# Editing a nanobody against an ArsR family regulator

The target is an ArsR family transcriptional regulator from Alphaproteobacteria.

Target sequence: MVQVSDTTLDALFHALADPTRRAIVRMLAERPHGLGELALVFPMSSVAVSKHVRTLETAGLVTRQVRGRSHLCSLEPMALLAAHRWLQAYEIFWIERLDALEGLLAEMKREAGPS

Starting nanobody, numbered sequentially: QVQLQESGGGLVQAGGSLRLSCAASGITIRGNYLAWYRQTPGKQRERIAIIYLPTIINYVDSVKGRFTISRDDAKNTMYLQMNSLIPEDTAVYYCNLIKAYYDDIEQFWGRGTQVTVSS

A model of the two together, with the target as the first chain:
């Protein structure tokens, strides 16, 4: 099984470390949007919005379908899995398993020492 | 038939507040962009606020911090809360719904509601 490379993970976190790009991801999670549509809501040029979309594409988070001059942007939700798996490695700090183990150990103490 | 109906306009003293509403019929606002425009006599309409999601909103500098756009998709209605009004805010305010597919943009407009801010 090939691990996600540091370069792939870098591209993913870089793409998400921007509030405009996170807003674009949020919009695309609801439905696909044309590139021109995305430009409607951001206080920047169409060229600047296109650059943000390009960064998301490079990270594998966005794909686009070209129909003539129109570019339909879609989210690739499976691309987020690398970030999810990276975070999941640190799930121990959320301690649900340790709480369950503490409960089990408490049960074992009651059974071992009942009077 | 698509209709957008603004309400809540009127006369208010400088420093006051108004809340505009835009009720849509014949089209759902869900999934579409919504905007408020305003127009003074002899000038072109100016878009002052646009909303797609409650967290995806943009304002022009002249109203930022004073006006708040919001939407209630269940009621098919958009709002504009206008605080700290100044005489320069006097205009006809228009509700705008933007239905977009790719780069094909279809716009729907309300009839407008007059807001007058007296000094």
């Amino acid at each position: 099984m090939v691990q996600v490379s540091d370069t792939t993970l870098d591209a993913l976190f870089h793409a998400l470390a921007d509030p405009t790009r996170r807003a674009i991801v949020r919009m695309l999670a609801e439905r696909p949007h044309g590139l021109g549509e995305l430009a409607l809501v951001f206080p920047m040029s169409s060229v600047a919005v296109s650059k943000h979309v390009r960064t998301l594409e490079t990270a594998g988070l966005v794909t686009r379908q070209v129909r003539g001059r129109s570019h339909l942007c879609s989210l690739e939700p499976m691309a987020l899995l690398a970030a999810h798996r990276w975070l999941q490695a640190y799930e121990i700090f959320w301690i649900e398993r340790l709480d369950a183990l503490e409960g089990l150990l408490a049960e074992m103490k009651r059974e071992a020492g009942p009077s | 038939q698509v209709q957008l109906q603004e309400s809540g306009g009127g006369l208010v003293q400088a420093g006051g507040s108004l809340r505009l509403s835009c009720a849509a019929s014949g089209i759902t606002i869900r999934g579409n962009y919504l905007a408020w425009y305003r127009q003074t006599p002899g000038k072109q309409r100016e878009r002052i606020a646009i909303i797609y999601l409650p967290t995806i909103i943009n304002y022009v500098d002249s109203v930022k911090g004073r006006f708040t756009i919001s939407r209630d998709d269940a009621k098919n209605t958009m709002y504009l809360q206008m605080n700290s009004l100044i005489p320069e805010d006097t205009a006809v305010y228009y509700c705008n719904l933007i239905k977009a597919y790719y780069d094909d943009i279809e716009q729907f407009w309300g009839r407008g509601t007059q807001v007058t801010v007296s000094s």

All structures and binding changes described here are a model's predictions, not experimental observations.

## CDR1 and CDR2 at the target's helices

Step 1 puts phenylalanine in place of the binder's Tyr33 and histidine in place of Tyr52. Tyr33, in CDR1, lies against target Met27, His33, Glu37, Leu40 and Val41, hydrogen bonding to His33 and the Glu37 backbone. Tyr52, in CDR2, covers target Met27, Glu30 and His33, hydrogen bonding to the latter two. With these edits, the complex is predicted to form much less readily. No reliable pose emerges, and either edit could be responsible. The starting design remains the parent, the best design so far, on which each step builds.

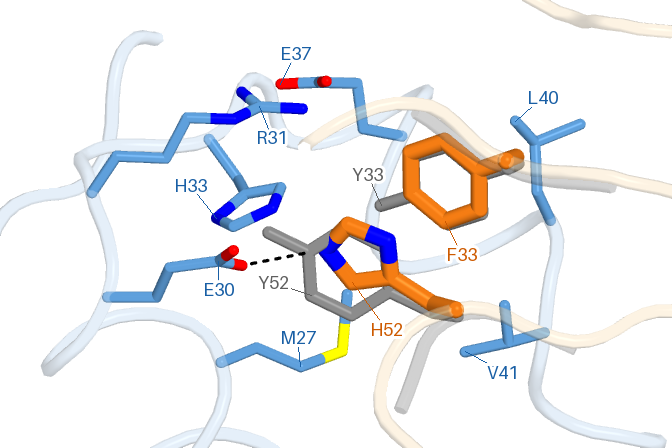
Phenylalanine in place of Tyr33 and histidine in place of Tyr52 near target Met27, Glu30 and His33, with old side chains gray, new ones orange and target residues blue. Here and below, any dashes link polar atoms that lie close in one sampled model; the discussion ignores those that don't recur across predictions.

Step 2 again tries phenylalanine in place of Tyr33, now with arginine in place of Ile105, a CDR3 residue without steady target contact. Following these edits, predicted binding is enhanced, and both are carried forward. Phe33 keeps the tyrosine's packing without its hydrogen bonds, while Arg105 reaches target Leu40. The hydroxyl appears dispensable, which casts suspicion on the histidine in step 1.

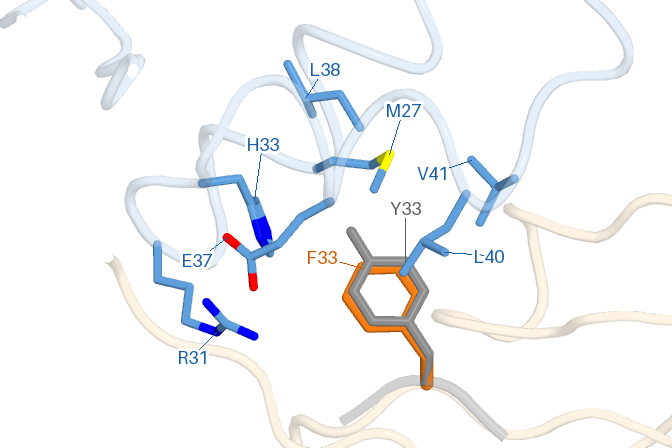
Phenylalanine in place of Tyr33, among target Met27, His33, Glu37, Leu40 and Val41.

Step 3 introduces lysine in place of Phe33 and tryptophan in place of Asn58, a CDR2 residue resting on target Val41 and Pro43. Given this pair, the model expects greatly diminished binding, and the parent stays. The binder finds no dependable position. Burying a charge against target Met27, Leu40 and Val41 is probably costly, though the bulky tryptophan may contribute.

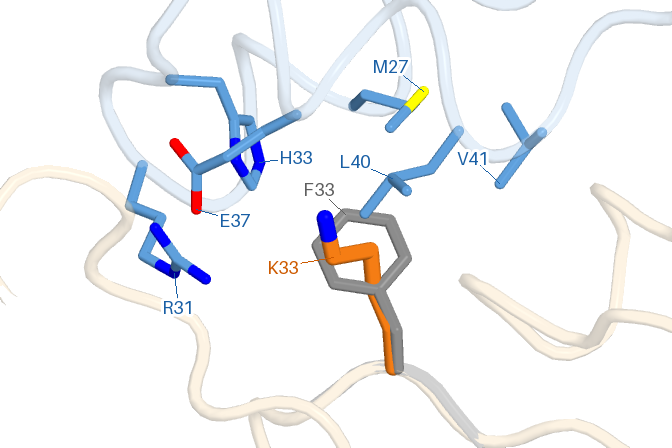
Lysine in place of Phe33, laid onto the parent's pose near target Met27, Leu40 and Val41.

## CDR2 and CDR3 across the helices and strand

Step 4 places leucine in place of Ile56 and serine in place of Asp103. Ile56, in CDR2, sits on the target's helical residues Ala23, Arg26, Met27 and Val41; Asp103, in CDR3, hydrogen bonds to target Ser70 in a strand. The pair seems to hurt predicted binding badly and is dropped. With the pose uncertain, altered branching at 56 and the lost carboxylate at 103 are both plausible causes.

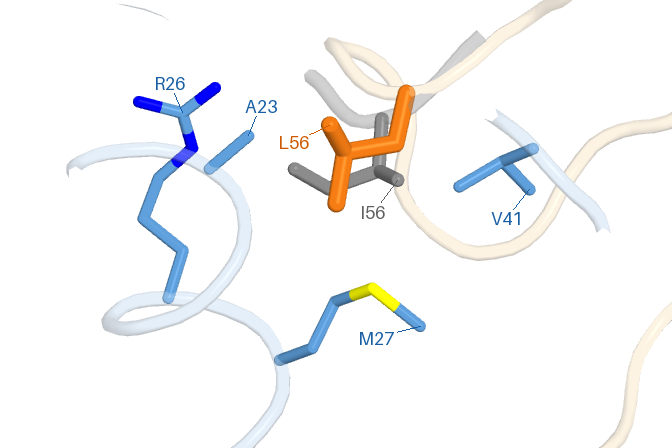
Leucine in place of Ile56, beside target Ala23, Arg26, Met27 and Val41.

Step 5 uses phenylalanine in place of Ile50, which contacts target Leu40 and Val41 from CDR2, and glycine in place of Ala100, which touches target Glu37 from CDR3. These edits render the binder far less potent in the prediction, so neither is kept. No convincing complex forms. The ring may crowd the target helix, and glycine may loosen CDR3.

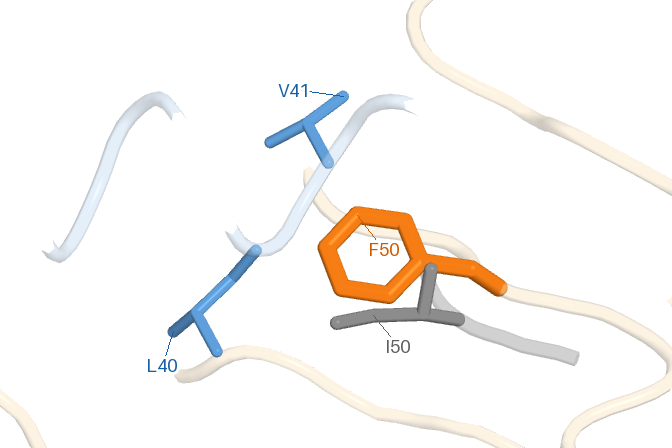
Phenylalanine in place of Ile50, facing target Leu40 and Val41.

Step 6 has serine in place of Tyr52 and tryptophan in place of Tyr102. The first tyrosine covers target Met27, Glu30 and His33; the second, in CDR3, meets target Arg67 and Leu72, hydrogen bonding to the arginine. This variant shows a large predicted loss in affinity and is set aside. Its placement is unresolved, but serine is probably too small to cover the same surface, and tryptophan may fit poorly.

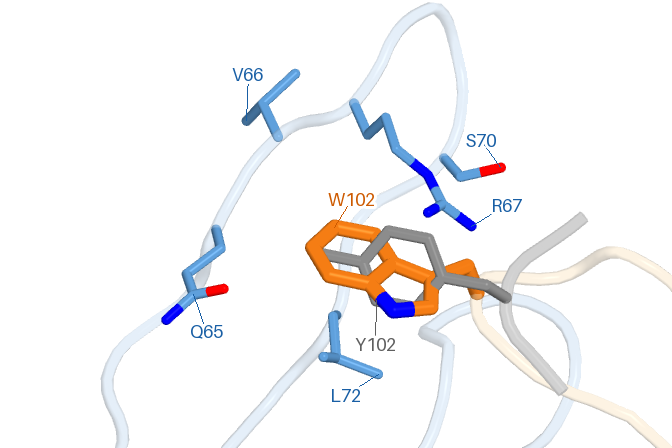
Tryptophan in place of Tyr102, near target Arg67, Ser70 and Leu72.

Step 7 tests leucine in place of Phe33, on the patch around target Met27, and serine in place of Tyr101, which only grazes target Arg31 and Glu37. With these edits, the complex is expected to form much less readily, and the parent stands. The model cannot settle on a pose. Greasiness at 33 may be insufficient without a flat ring, although serine could also unsettle CDR3.

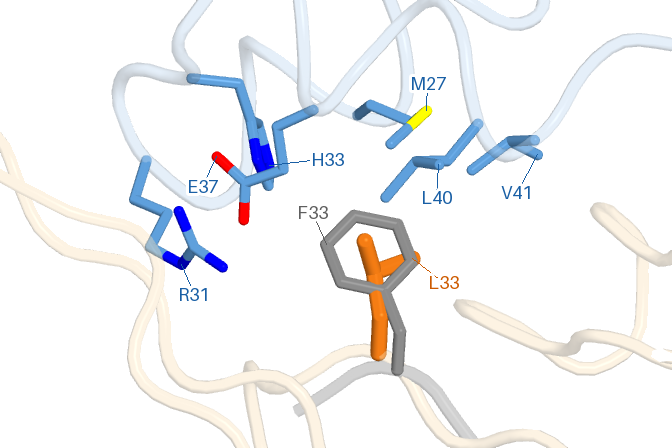
Leucine in place of Phe33, near target Met27, His33 and Leu40.

Step 8 combines glutamine in place of Ile50, against target Leu40 and Val41, with threonine in place of Tyr102, against target Arg67 and Leu72. Afterward, modelled binding is sharply reduced, and both edits are discarded. No trustworthy pose remains. A polar amide would be a poor partner for leucine and valine, and the loss of the ring at 102 may add to the cost.

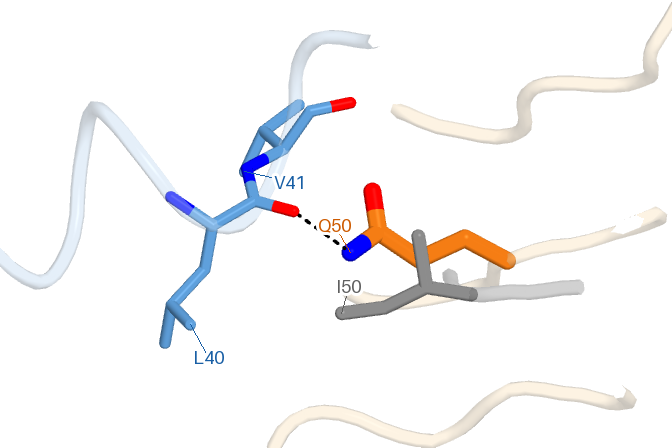
Glutamine in place of Ile50, opposite target Leu40 and Val41.

Step 9 brings phenylalanine in place of Asn58, beside target Val41 and Pro43, and valine in place of Tyr102, beside target Arg67 and Leu72. Here the model expects essentially unaltered binding, and the parent is retained. Phe58 adds contact with target Phe42, and Val102 trades the tyrosine's contacts for a backbone hydrogen bond to target Glu37. Meanwhile, binder Gly31 loses its bond to target Arg31, and Phe33 slips off target His33 and Glu37. Gains and losses may cancel. That position 102 can do without a ring points toward glutamine as the problem in step 8.

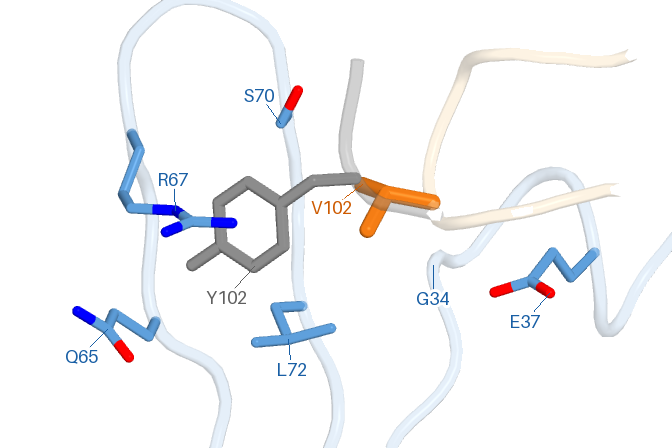
Valine in place of Tyr102, near target Glu37, Arg67 and Leu72.

## The surroundings of target Glu30 and Glu37

Step 10 tries methionine in place of Tyr52, which hydrogen bonds to target His33, and leucine in place of Ala100, next to target Glu37. The combination seems very harmful to predicted binding and is not kept. The pose is unreliable, but methionine lacks both ring and hydroxyl, and leucine may be too large for its site.

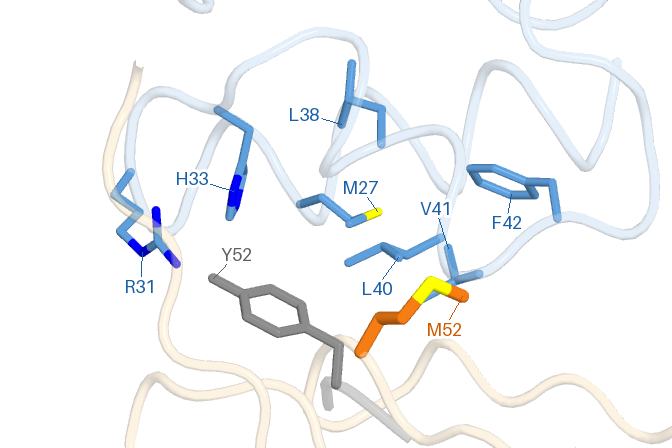
Methionine in place of Tyr52, laid onto the parent's pose near target Met27, Arg31 and His33.

Step 11 puts serine in place of Ala100, again beside target Glu37, and aspartate in place of Gln107, a CDR3 residue with no lasting target contact. The edits render the binder more potent in the prediction, and this variant becomes the parent. Ser100 keeps the packing and adds a hydrogen bond to Glu37, while Asp107 stays clear of the target and binder Asn58 leaves target Pro43. A small hydroxyl donor suits a carboxylate, making serine the likelier contributor, though it is not tested alone.

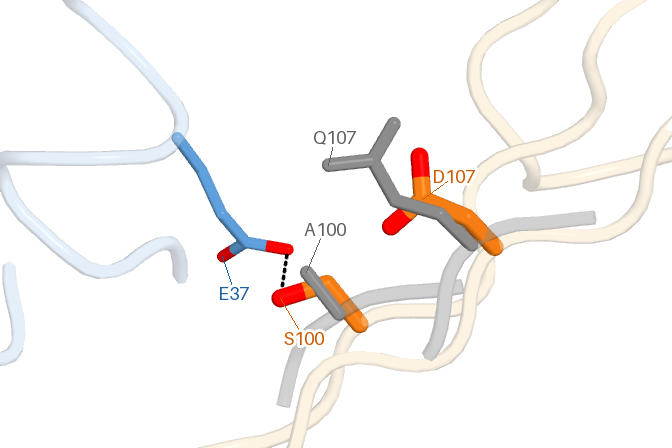
Serine in place of Ala100 and aspartate in place of Gln107, shown with target Glu37.

Step 12 pairs lysine in place of Leu53, a CDR2 residue lying on target Arg26 and Glu30, with serine in place of Tyr101, which brushes target Arg31 and Glu37. The variant shows a large computed loss in affinity and is dropped. Lys53 forms a salt bridge with Glu30 but leaves Arg26, and Ser101 makes no steady contact. Binder Gly31 also loses its bond to target Arg31, and Tyr52 its packing on Glu30. The salt bridge apparently cannot repay these losses. Ser101 also appears in step 7, so it may share the blame in both.

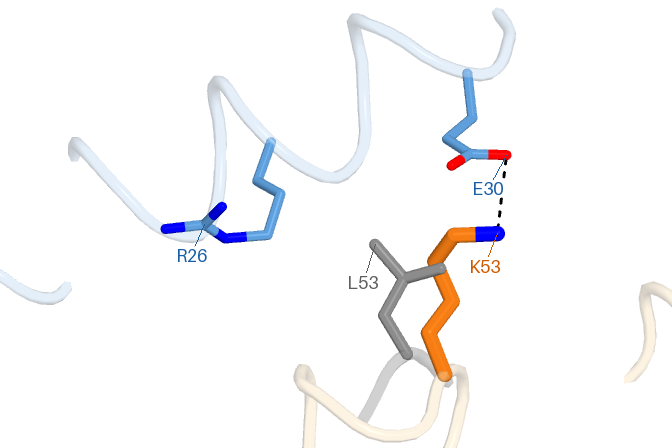
Lysine in place of Leu53, beside target Arg26 and Glu30.

Step 13 introduces glutamine in place of Phe33, which spans the target's Met27 to Val41 patch, and asparagine in place of Ser100, the partner of target Glu37. With these edits, the complex is predicted to form far less readily, and the parent stays. Gln33 bonds to the Glu37 backbone but packs only on target Leu40, and Asn100 touches Glu37 without hydrogen bonding. Binder Tyr102 gains bonds to target Arg67 and Ser70, which seemingly cannot make up for the lost ring and hydroxyl.

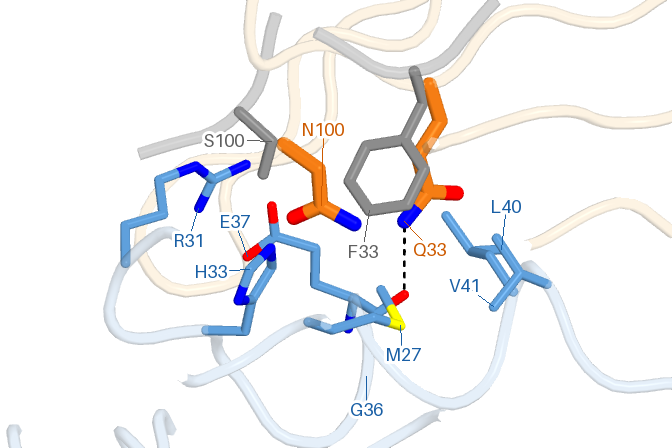
Glutamine in place of Phe33 and asparagine in place of Ser100, near target Met27, Glu37 and Leu40.

Step 14 uses tyrosine in place of Asp103, which hydrogen bonds to target Ser70, and histidine in place of Arg105, now only skimming target Leu40. Following these edits, predicted binding is reduced, and neither is carried forward. Tyr103 lies against target Arg67, Ser70 and Leu72, while His105 scarcely reaches target Glu37. Binder Ser100 gains a bond to target Arg31 but stops packing on Glu37, suggesting that the new contacts come at the price of a shifted loop.

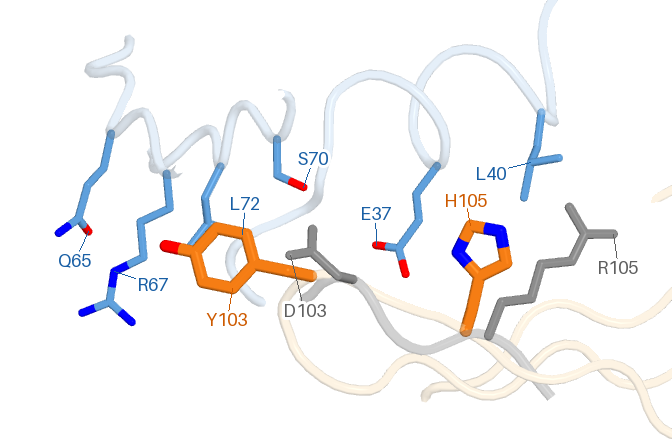
Tyrosine in place of Asp103 and histidine in place of Arg105, near target Glu37, Arg67, Ser70 and Leu72.

Step 15 has isoleucine in place of both Leu53, on target Arg26 and Glu30, and Tyr101, at the fringe of target Arg31 and Glu37. Given these edits, the model expects improved binding, and both enter the parent. Ile53 keeps only the Glu30 contact and Ile101 remains peripheral, so their own contacts do not explain the gain. However, binder Tyr102 now meets target Pro32 and bonds through its backbone to Glu37, and Asp103 meets target Gly34. CDR3 may be seated better against this target loop.

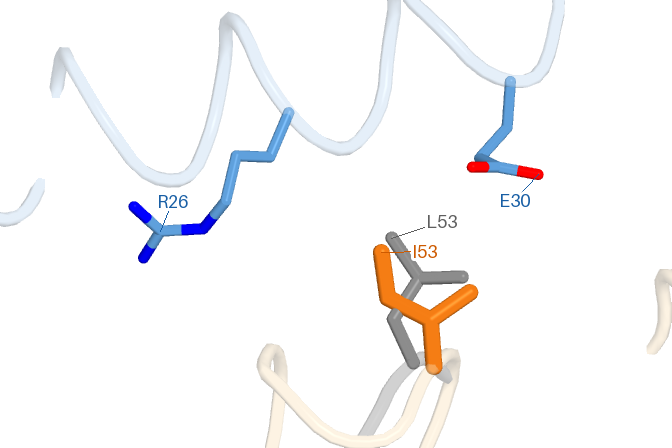
Isoleucine in place of Leu53, beside target Arg26 and Glu30.

## CDR2 beside target Met27, Leu40 and Val41

Step 16 tests arginine in place of Tyr52, over target Met27, Glu30 and His33, and lysine in place of Arg105, at the edge of target Leu40. The pair seems to hurt predicted binding severely and is discarded. No clear pose results. Since position 105 makes so little contact, losing the tyrosine is the likelier cause, even with a glutamate nearby for arginine to pair with.

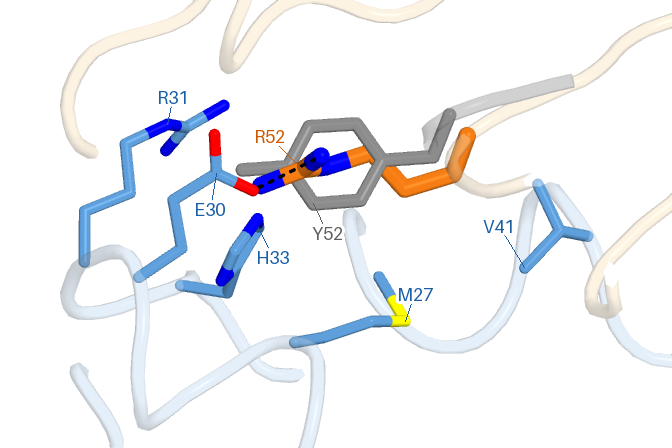
Arginine in place of Tyr52, near target Met27, Glu30 and His33.

Step 17 places valine in place of Ile50, against target Leu40 and Val41, and phenylalanine in place of Ile101, in light contact with target Arg31 and Glu37. These edits render the binder less potent in the prediction, so the parent stands. The shorter Val50 reaches Val41 but not Leu40. Phe101 stays peripheral, yet CDR3 loses the Ser100 bond to Glu37 and its contacts with target Pro32 and Gly34. Both losses may matter, despite a new bond from binder Asn58 to the Val41 backbone.

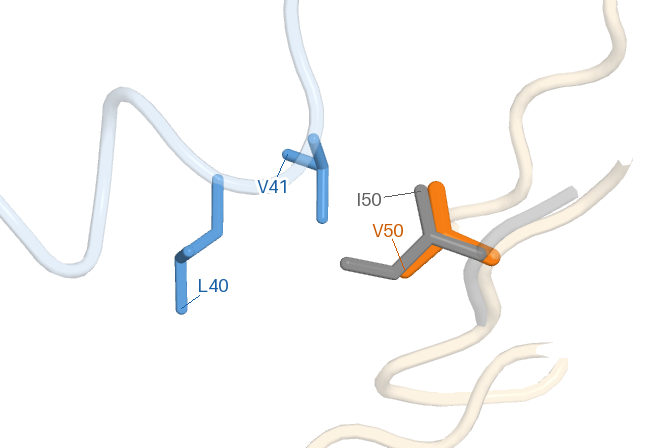
Valine in place of Ile50, facing target Leu40 and Val41.

Step 18 puts tyrosine in place of both Phe33 and Ile50, which share target Leu40 and Val41. The variant shows a large predicted loss in affinity and is not kept. Its pose is undetermined. Because the starting design accommodates Tyr33, crowding by a ring at 50 is the more likely explanation, consistent with step 5.

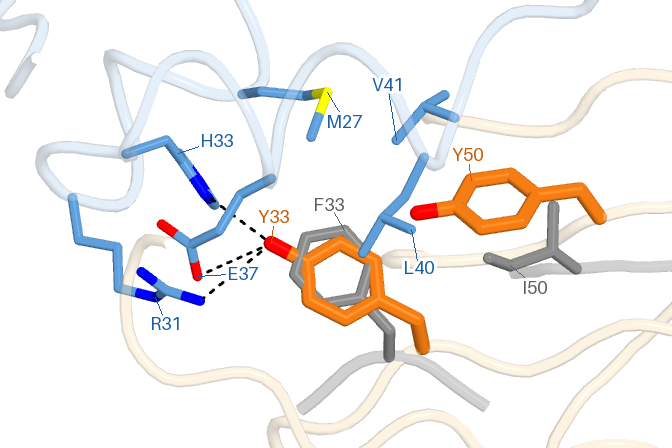
Tyrosine in place of both Phe33 and Ile50, near target Met27, Leu40 and Val41.

Step 19 combines serine in place of Tyr52, over target Met27, Glu30 and His33, with histidine in place of Ser100, which bonds to target Glu37 and, through its backbone, Arg31. With these edits, the complex is expected to form much less readily, and the parent is unchanged. The model finds no credible pose. Serine probably leaves a gap at 52, while histidine may overfill position 100.

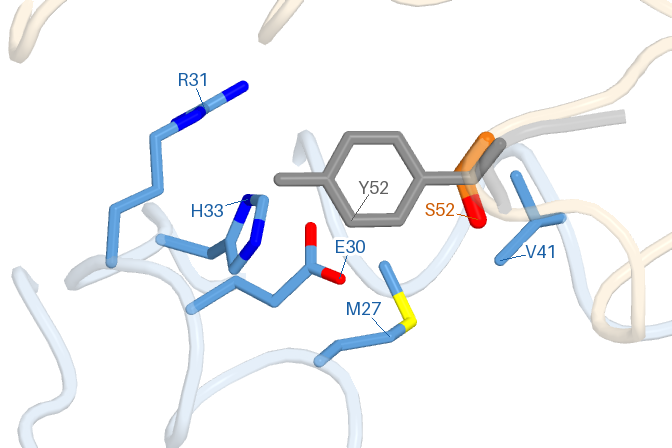
Serine in place of Tyr52, near target Met27, Glu30 and His33.

## The whole interface

The best design comes from step 15 and carries Phe33, Ile53, Ser100, Ile101, Arg105 and Asp107. It is predicted to bind far better than the starting nanobody, with a confidently modelled interface.

Final sequence: QVQLQESGGGLVQAGGSLRLSCAASGITIRGNFLAWYRQTPGKQRERIAIIYIPTIINYVDSVKGRFTISRDDAKNTMYLQMNSLIPEDTAVYYCNLIKSIYDDREDFWGRGTQVTVSS

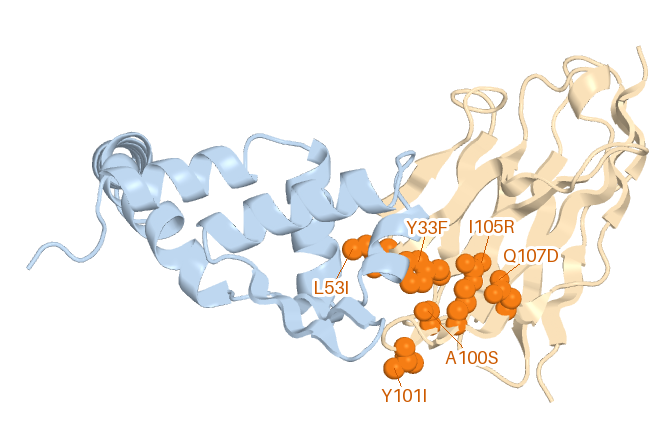
The final complex, with the target pale blue, the binder pale orange and side chains that differ from the start as orange spheres.

The predictions favor well-fitted cover for target Met27, Leu40 and Val41. On the binder, that means an aromatic ring at 33, with phenylalanine sufficient, tyrosine at 52 bonding to target His33, and isoleucines at 50 and 56. Binder Ile98 and framework Arg47 also hold target Leu40, and Gly31 bonds to target Arg31, though none of these is varied.

Around target Glu37, the predictions favor a small hydrogen bond donor at binder position 100 and a CDR3 lying close to target Pro32 and Gly34. Binder Asp103 bonds to the target backbone from Leu35 to Glu37, despite the like charge nearby. Isoleucine suits binder positions 53 and 101, while 58 and 102 allow some variation.

Because the edits come in pairs, individual preferences remain inferences. The predictions argue against non-aromatic residues at 33, replacing Tyr52, rings or polar groups at 50, bulk at 100, serine at 101, and trading established packing for a salt bridge.